User: The target is the ribbon-helix-helix protein CopG domain-containing protein from Eubacteriales.

Target sequence: MNKNIEKHMEKISQEQVLHLSNFQEINIVSNKQTITQIKKLSQQSGLPVSRVIEAIIRAGLEDLPVAVS

Starting minibinder: PSEEDLQGLIEAAKKEGEIAKRLFEKYGETFEVLTVPIELTPENAGKYLLFLAEFNYRYVKGLMDRNEADPEDIEALEEIKRLIERIRRLQ

A model of the two together, with the target as the first chain:
Amino acid sequence: MNKNIEKHMEKISQEQVLHLSNFQEINIVSNKQTITQIKKLSQQSGLPVSRVIEAIIRAGLEDLPVAVS
Amino acid sequence: PSEEDLQGLIEAAKKEGEIAKRLFEKYGETFEVLTVPIELTPENAGKYLLFLAEFNYRYVKGLMDRNEADPEDIEALEEIKRLIERIRRLQ
Repeated sequence: MNKNIEKHMEKISQEQVLHLSNFQEINIVSNKQTITQIKKLSQQSGLPVSRVIEAIIRAGLEDLPVAVS
Repeated sequence: PSEEDLQGLIEAAKKEGEIAKRLFEKYGETFEVLTVPIELTPENAGKYLLFLAEFNYRYVKGLMDRNEADPEDIEALEEIKRLIERIRRLQ
């Protein structure tokens, strides 16, 4: 398991949801293997899939150069 | 970002996701669509939505490149690119 994703999943689990009205439903398309891994992470961590996805986003943004536009 | 810019980002990202979902359902045997609630703040909305929109684009484009896509779907993919540009501009 990617250590950056685990780090962000732990951080997110401790964060308070600030604004429930700001939740937006977003469609995410990915291959079946990736979706299965995301669902497995959700089951193992006890976090909803949406929180796992947010952790993945944070980890991915951390690895990207800031100047990418 | 202003409240109007945030709403524009969200609208563009949702439209992009709907088009991507449609193209996936037509061409994708090995792909799945997840509809997930994402908490957006003024601070993270642009980054999160752009990341997700580009993520969707890459998977759908790859799928369509491996299949001979219809002209109307090529136009839909171009609209996805325009929506991503709109997200990039508004953030």

The structures and binding effects here are model predictions, so experiments might show something different.

The first round is T30N, in a binder loop where T30 makes a backbone hydrogen bond with target K32. What happens?

Reply: The prediction is about level, so the starting design stays. N30 keeps the bond, probably because it does not depend on the side chain.

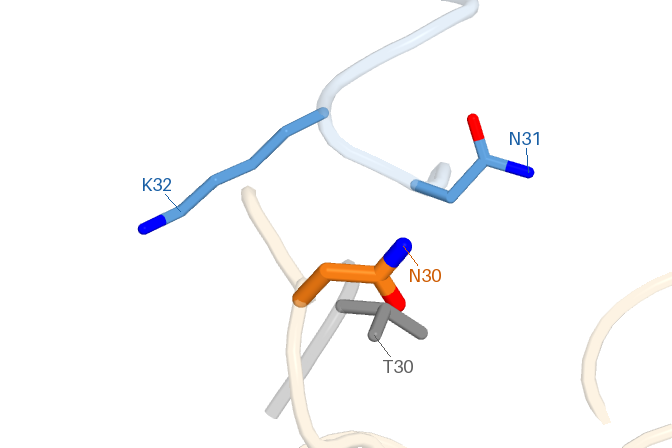
T30N beside target N31 and K32, with the old side chain gray, the new one orange and target residues blue. Dashes in these pictures mark polar contacts in a single prediction; the text goes by what most predictions agree on, which may be fewer bonds.

User: In the binder's strand, I38 pairs its backbone with target Q24 and rests against I26 and I53. What about I38L?

Reply: It makes little difference and is not kept. Leucine loses target I53 but holds Q24 and I26, so a similar hydrophobic shape seems sufficient.

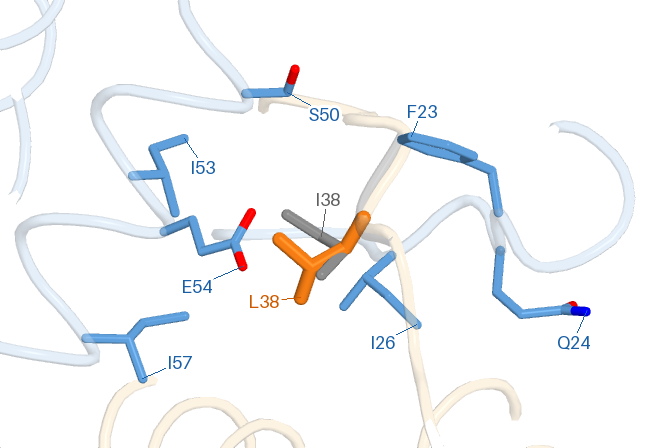
I38L among target Q24, I26, I53 and I57.

User: What does I10H do in the binder's first helix, where I10 touches target Q24?

Reply: It comes out behind in the prediction, with no reliable placement of the binder. A polar ring may fit poorly where an aliphatic side chain sat.

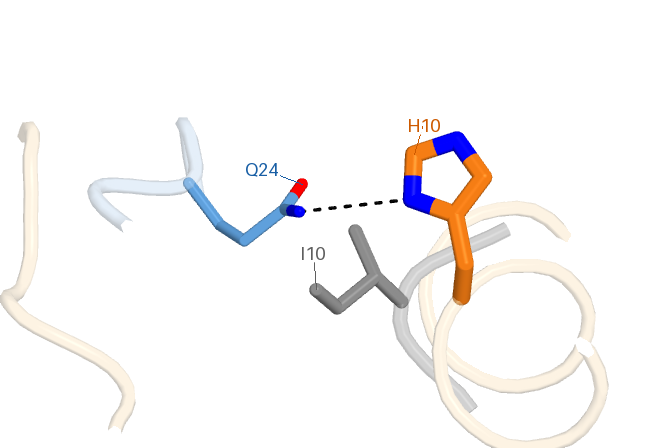
I10H next to target Q24.

User: Next is V33L/N56Y/Y59P. Strand residue V33 touches target N27. In the second helix, N56 hydrogen-bonds to the target backbone at N27 and V29, and Y59 lies against target S30 and N31.

Reply: The modelled interface deteriorates, and the new contacts are uncertain. Tyrosine may be too bulky to replace N56's bonds, and proline may distort the helix, but this round cannot separate the effects.

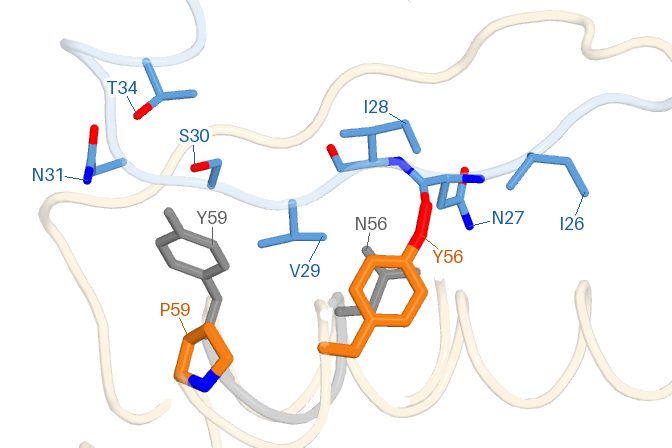
N56Y and Y59P along target N27 to N31.

User: And I10L/I38L/E39P? I10 and I38 meet the target as before, while strand residue E39 touches target F23 and hydrogen-bonds to the backbone of L18 and H19.

Reply: This roughly ties with the start, which remains the best design so far. L10 still touches target Q24, L38 keeps target Q24 and I26, and P39 sits against target F23 and E54. The lost E39 hydrogen bonds appear dispensable in this combination.

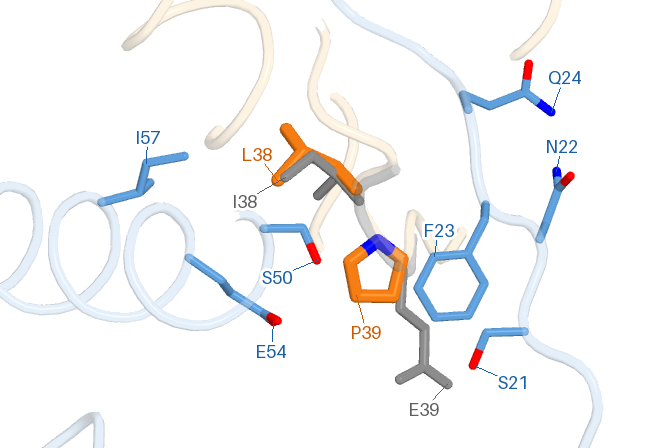
I38L and E39P near target F23, Q24 and E54.

User: How does L34E/L40R/F51V fare? L34 and L40 pair their backbones with target I28 and N22 and touch I35 and Q24, respectively. F51, in the second helix, covers target I57, G60 and L61.

Reply: It falls behind, without a dependable bound arrangement. Charging two leucine sites while shrinking the phenylalanine probably removes too much hydrophobic packing, though no single mutation can be blamed.

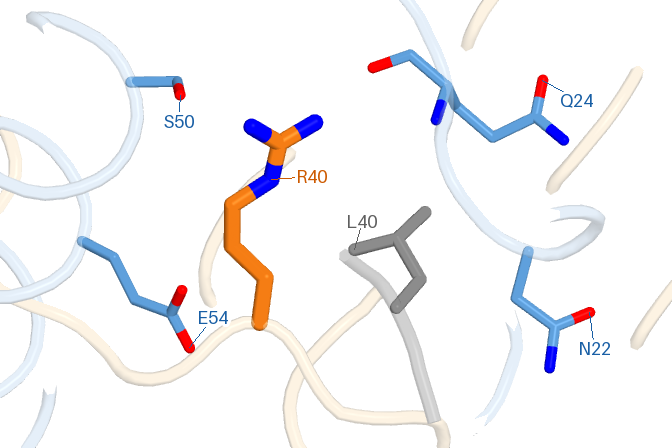
L40R laid onto the earlier design's pose, near target N22 and Q24.

User: What about I38K, at the strand position contacting target I26 and I53?

Reply: Lysine comes out behind in the prediction, and the binder's position is unclear. Since leucine is tolerated, the likely problem is a charge among hydrophobic neighbours.

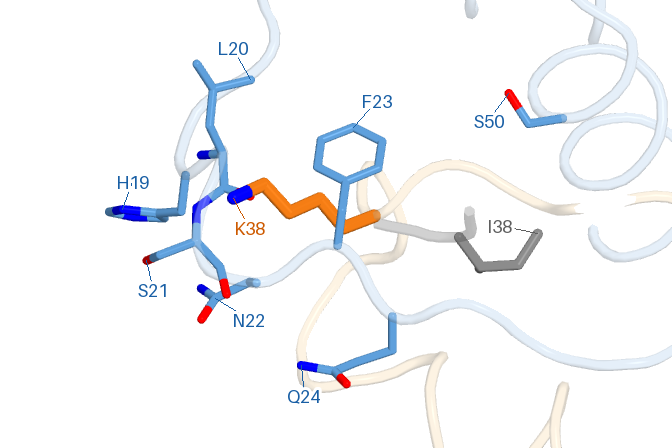
I38K overlaid on the earlier pose, by target F23, Q24 and S50.

User: Now K21E/E32N/F55H. K21, in the first helix, grazes target N27 and V29. Strand residue E32 pairs with target S30, touches I35 and forms a salt bridge with K39. F55, in the second helix, meets target I28 and S30.

Reply: Together they make the modelled interface deteriorate, leaving no trustworthy contacts to inspect. Losing the negative charge near target K39 is one possible cause.

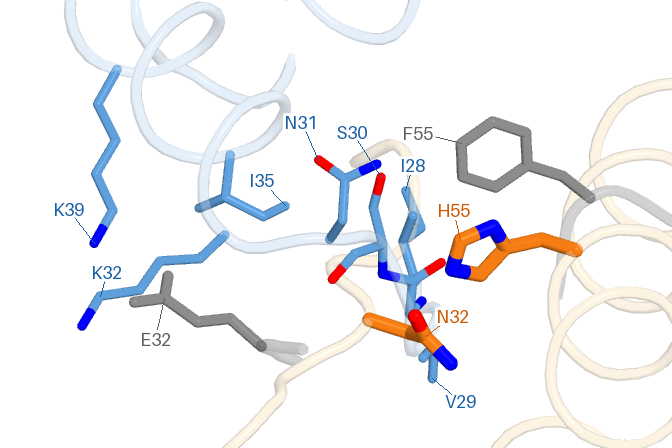
E32N and F55H overlaid on the earlier pose, with target I28, S30 and K39.

User: What if E32I alone replaces that partner of target K39?

Reply: It also comes out behind, with no settled docking. This suggests that the site prefers an acidic side chain, despite hydrophobic target I35 nearby.

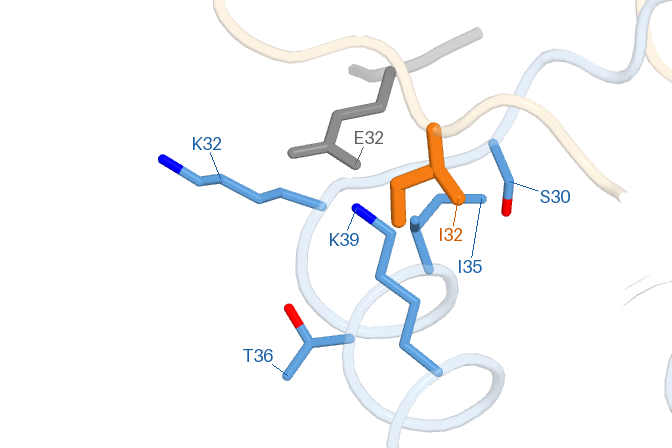
E32I overlaid on the earlier pose, near target I35 and K39.

User: And E32D/T35V/Y59T? E32 bridges to target K39, strand residue T35 touches target E25 and hydrogen-bonds to N27, and Y59 contacts target S30 and N31.

Reply: The result is about even, so the start is retained. D32 keeps its backbone pairing without the salt bridge, V35 loses the bond to target N27, and T59 shifts to target V29. The bridge itself seems optional here, although aspartate's charge may still help at a distance.

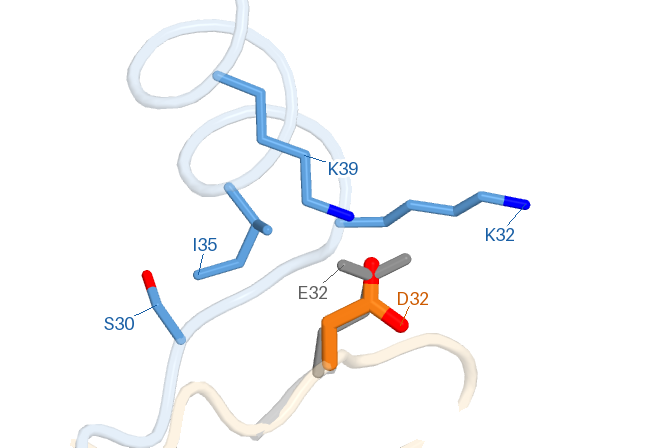
E32D with target S30, I35 and K39.

User: L52, in the second helix, sits against target I28 and I57. What does L52N do?

Reply: The modelled interface deteriorates, and no convincing complex emerges. Asparagine is close to leucine in size, but its amide probably lacks hydrogen-bond partners between those isoleucines.

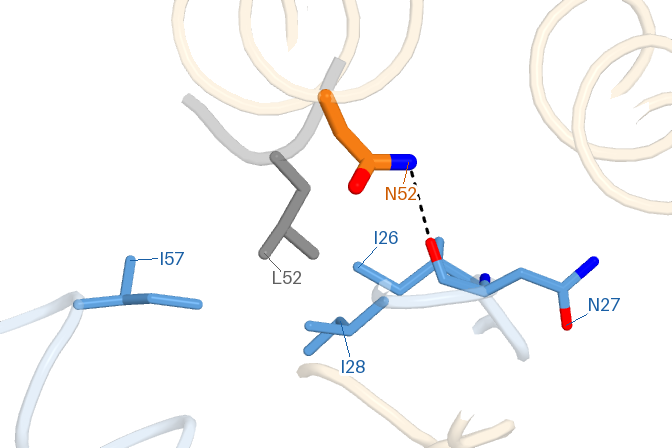
L52N near target I26, I28 and I57.

User: How about L40H, where the leucine pairs with target N22 and leans on Q24?

Reply: Histidine ends up behind, and its contacts cannot be read reliably. Although the hydrogen bond uses the backbone, leucine's packing may help hold this end of the strand in place.

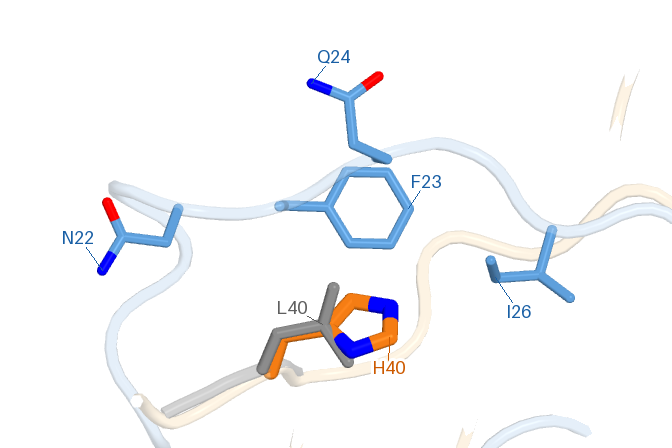
L40H beside target N22, F23 and Q24.

User: Next comes E18T/I38Q/N44H. E18, in the first helix, hydrogen-bonds to target N27, I38 contacts target I26 and I53, and N44, in the second helix, has no consistent target contact.

Reply: The prediction puts it behind, with the binding geometry unresolved. A polar residue at binder position 38 is a plausible cause, echoing I38K, but the other mutations may contribute.

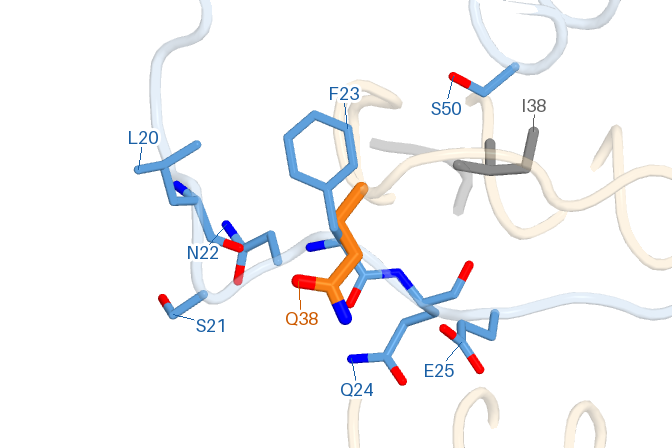
I38Q overlaid on the earlier pose, near target F23, Q24 and S50.

User: What about T30N/F31V/F55H? T30 bonds to the backbone of target K32, strand residue F31 lies on target S30 and N31, and F55 touches target I28 and S30.

Reply: This comes out ahead in the prediction and becomes the best design so far. N30 keeps its backbone bond, V31 only brushes the target, and H55 hydrogen-bonds to the backbone of target V29. Giving that backbone a polar partner may help, as may trimming F31. T30N alone is neutral and F55H also appears in a losing combination, so the credit stays with the set.

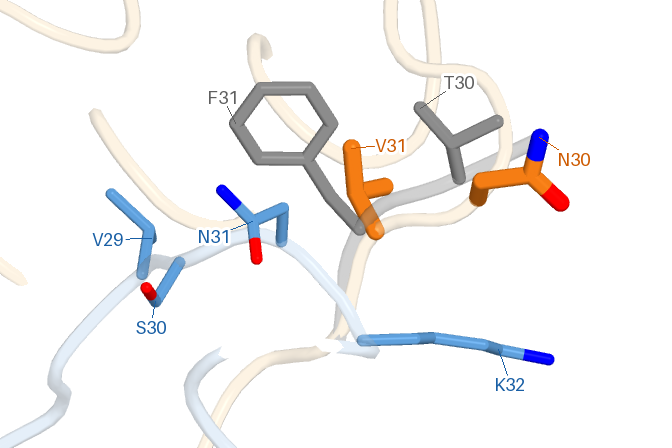
F31V and T30N beside target S30, N31 and K32.

User: On that new background, what does F24A do? F24, in the first helix, rests on target V29 and S30.

Reply: The modelled interface improves greatly, and F24A is carried forward. A24 still touches target V29. Binder Y59 gains a hydrogen bond to the backbone of target S30, and binder E39 now meets target R51. Removing the bulky ring may let the binder settle more closely.

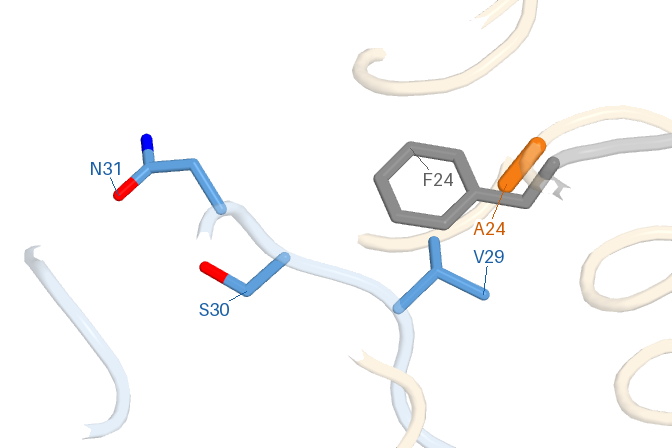
F24A near target V29, S30 and N31.

User: Strand residue V33 now contacts target N27 and V29. What happens with V33F?

Reply: It comes out far behind the best design so far. F33 keeps target V29 but loses N27. Binder E39 also leaves target R51, and binder Y59 loses its bond to the backbone of target N31. The larger ring may shift the fit along the strand.

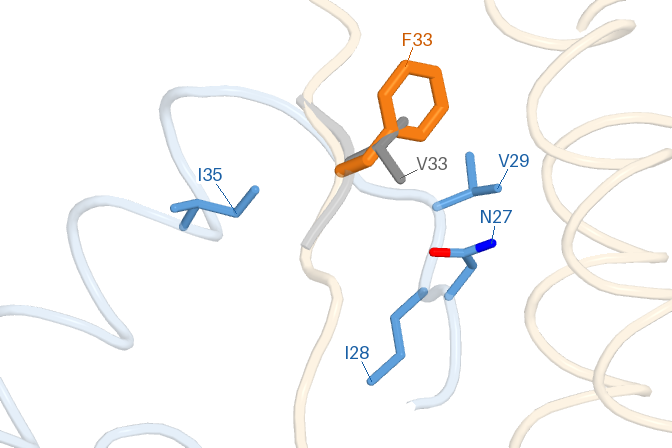
V33F with target N27, I28 and V29.

User: And K21I/V33L/L40M? K21 skims target N27 and V29, V33 packs against both, and L40 pairs with target N22 and touches Q24.

Reply: Here the modelled interface deteriorates sharply. I21 and L33 both touch target N27, and M40 adds a hydrogen bond to target N22. However, L33 loses target V29, and contacts from binder K14, E32 and E39 to target Q24, K32 and R51, respectively, are reduced. Enlarging V33 may again be costly, though it is not isolated here.

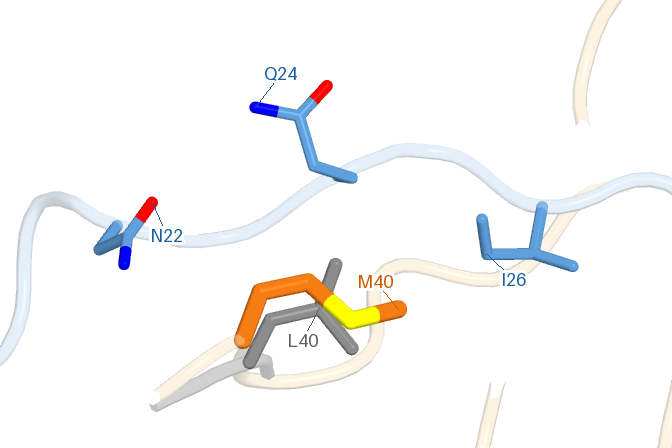
L40M beside target N22, Q24 and I26.

User: G17, in the first helix, hardly reaches target N27. What does G17N do?

Reply: It lands far behind in the prediction. N17 touches target I26 and N27 and hydrogen-bonds to the latter's backbone. Meanwhile, binder V36 loses target I28, binder E39 loses its packing against target R51, and binder Y59 loses its bond to target S30. Glycine probably leaves room that the target strand needs.

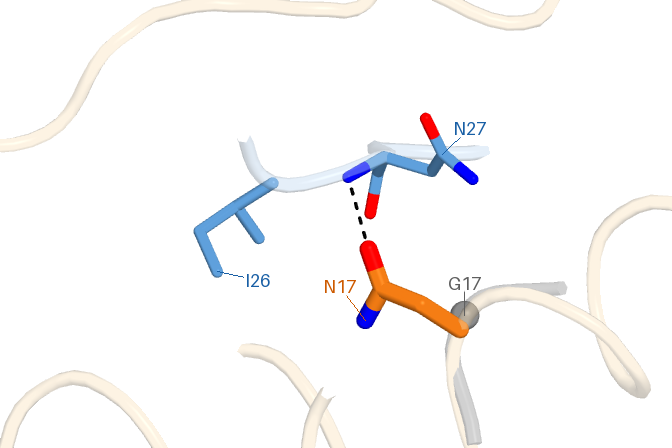
G17N against target I26 and N27.

User: Which design is best overall?

Reply: The F24A/T30N/F31V/F55H variant, which comes out far ahead of the start and has a confidently predicted interface.

Its sequence: PSEEDLQGLIEAAKKEGEIAKRLAEKYGENVEVLTVPIELTPENAGKYLLFLAEHNYRYVKGLMDRNEADPEDIEALEEIKRLIERIRRLQ

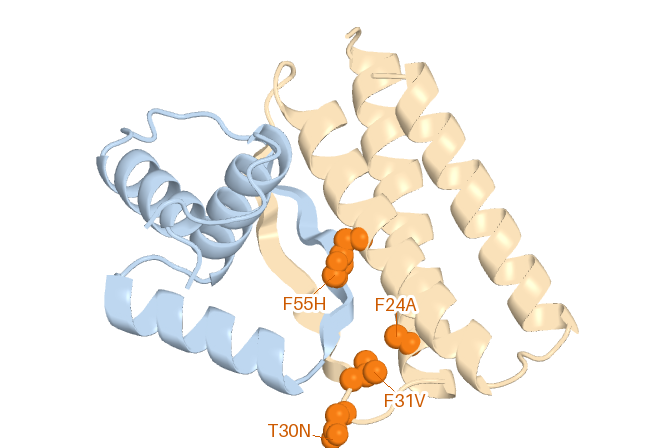
The whole final complex, with the target pale blue, the binder pale orange and side chains that differ from the start as orange spheres.

User: What does this target want from a binder?

Reply: The predictions favor a strand whose E32, L34, V36, I38 and L40 pair backbone to backbone with target S30, I28, I26, Q24 and N22. Binder position 32 does best with an acidic side chain, 38 with isoleucine or leucine, and 40 with leucine. In the second helix, Y48, F51 and L52 cover the hydrophobic patch around target I57 and L61, while H55, N56 and Y59 offer hydrogen bonds to the target backbone between N27 and N31.

They also favor small binder residues near target N27 and V29: glycine at 17, alanine at 24 and valine at 33. They disfavor extra bulk there, even when it adds local contacts, along with polar or charged replacements at binder positions 10, 38, 40 and 52.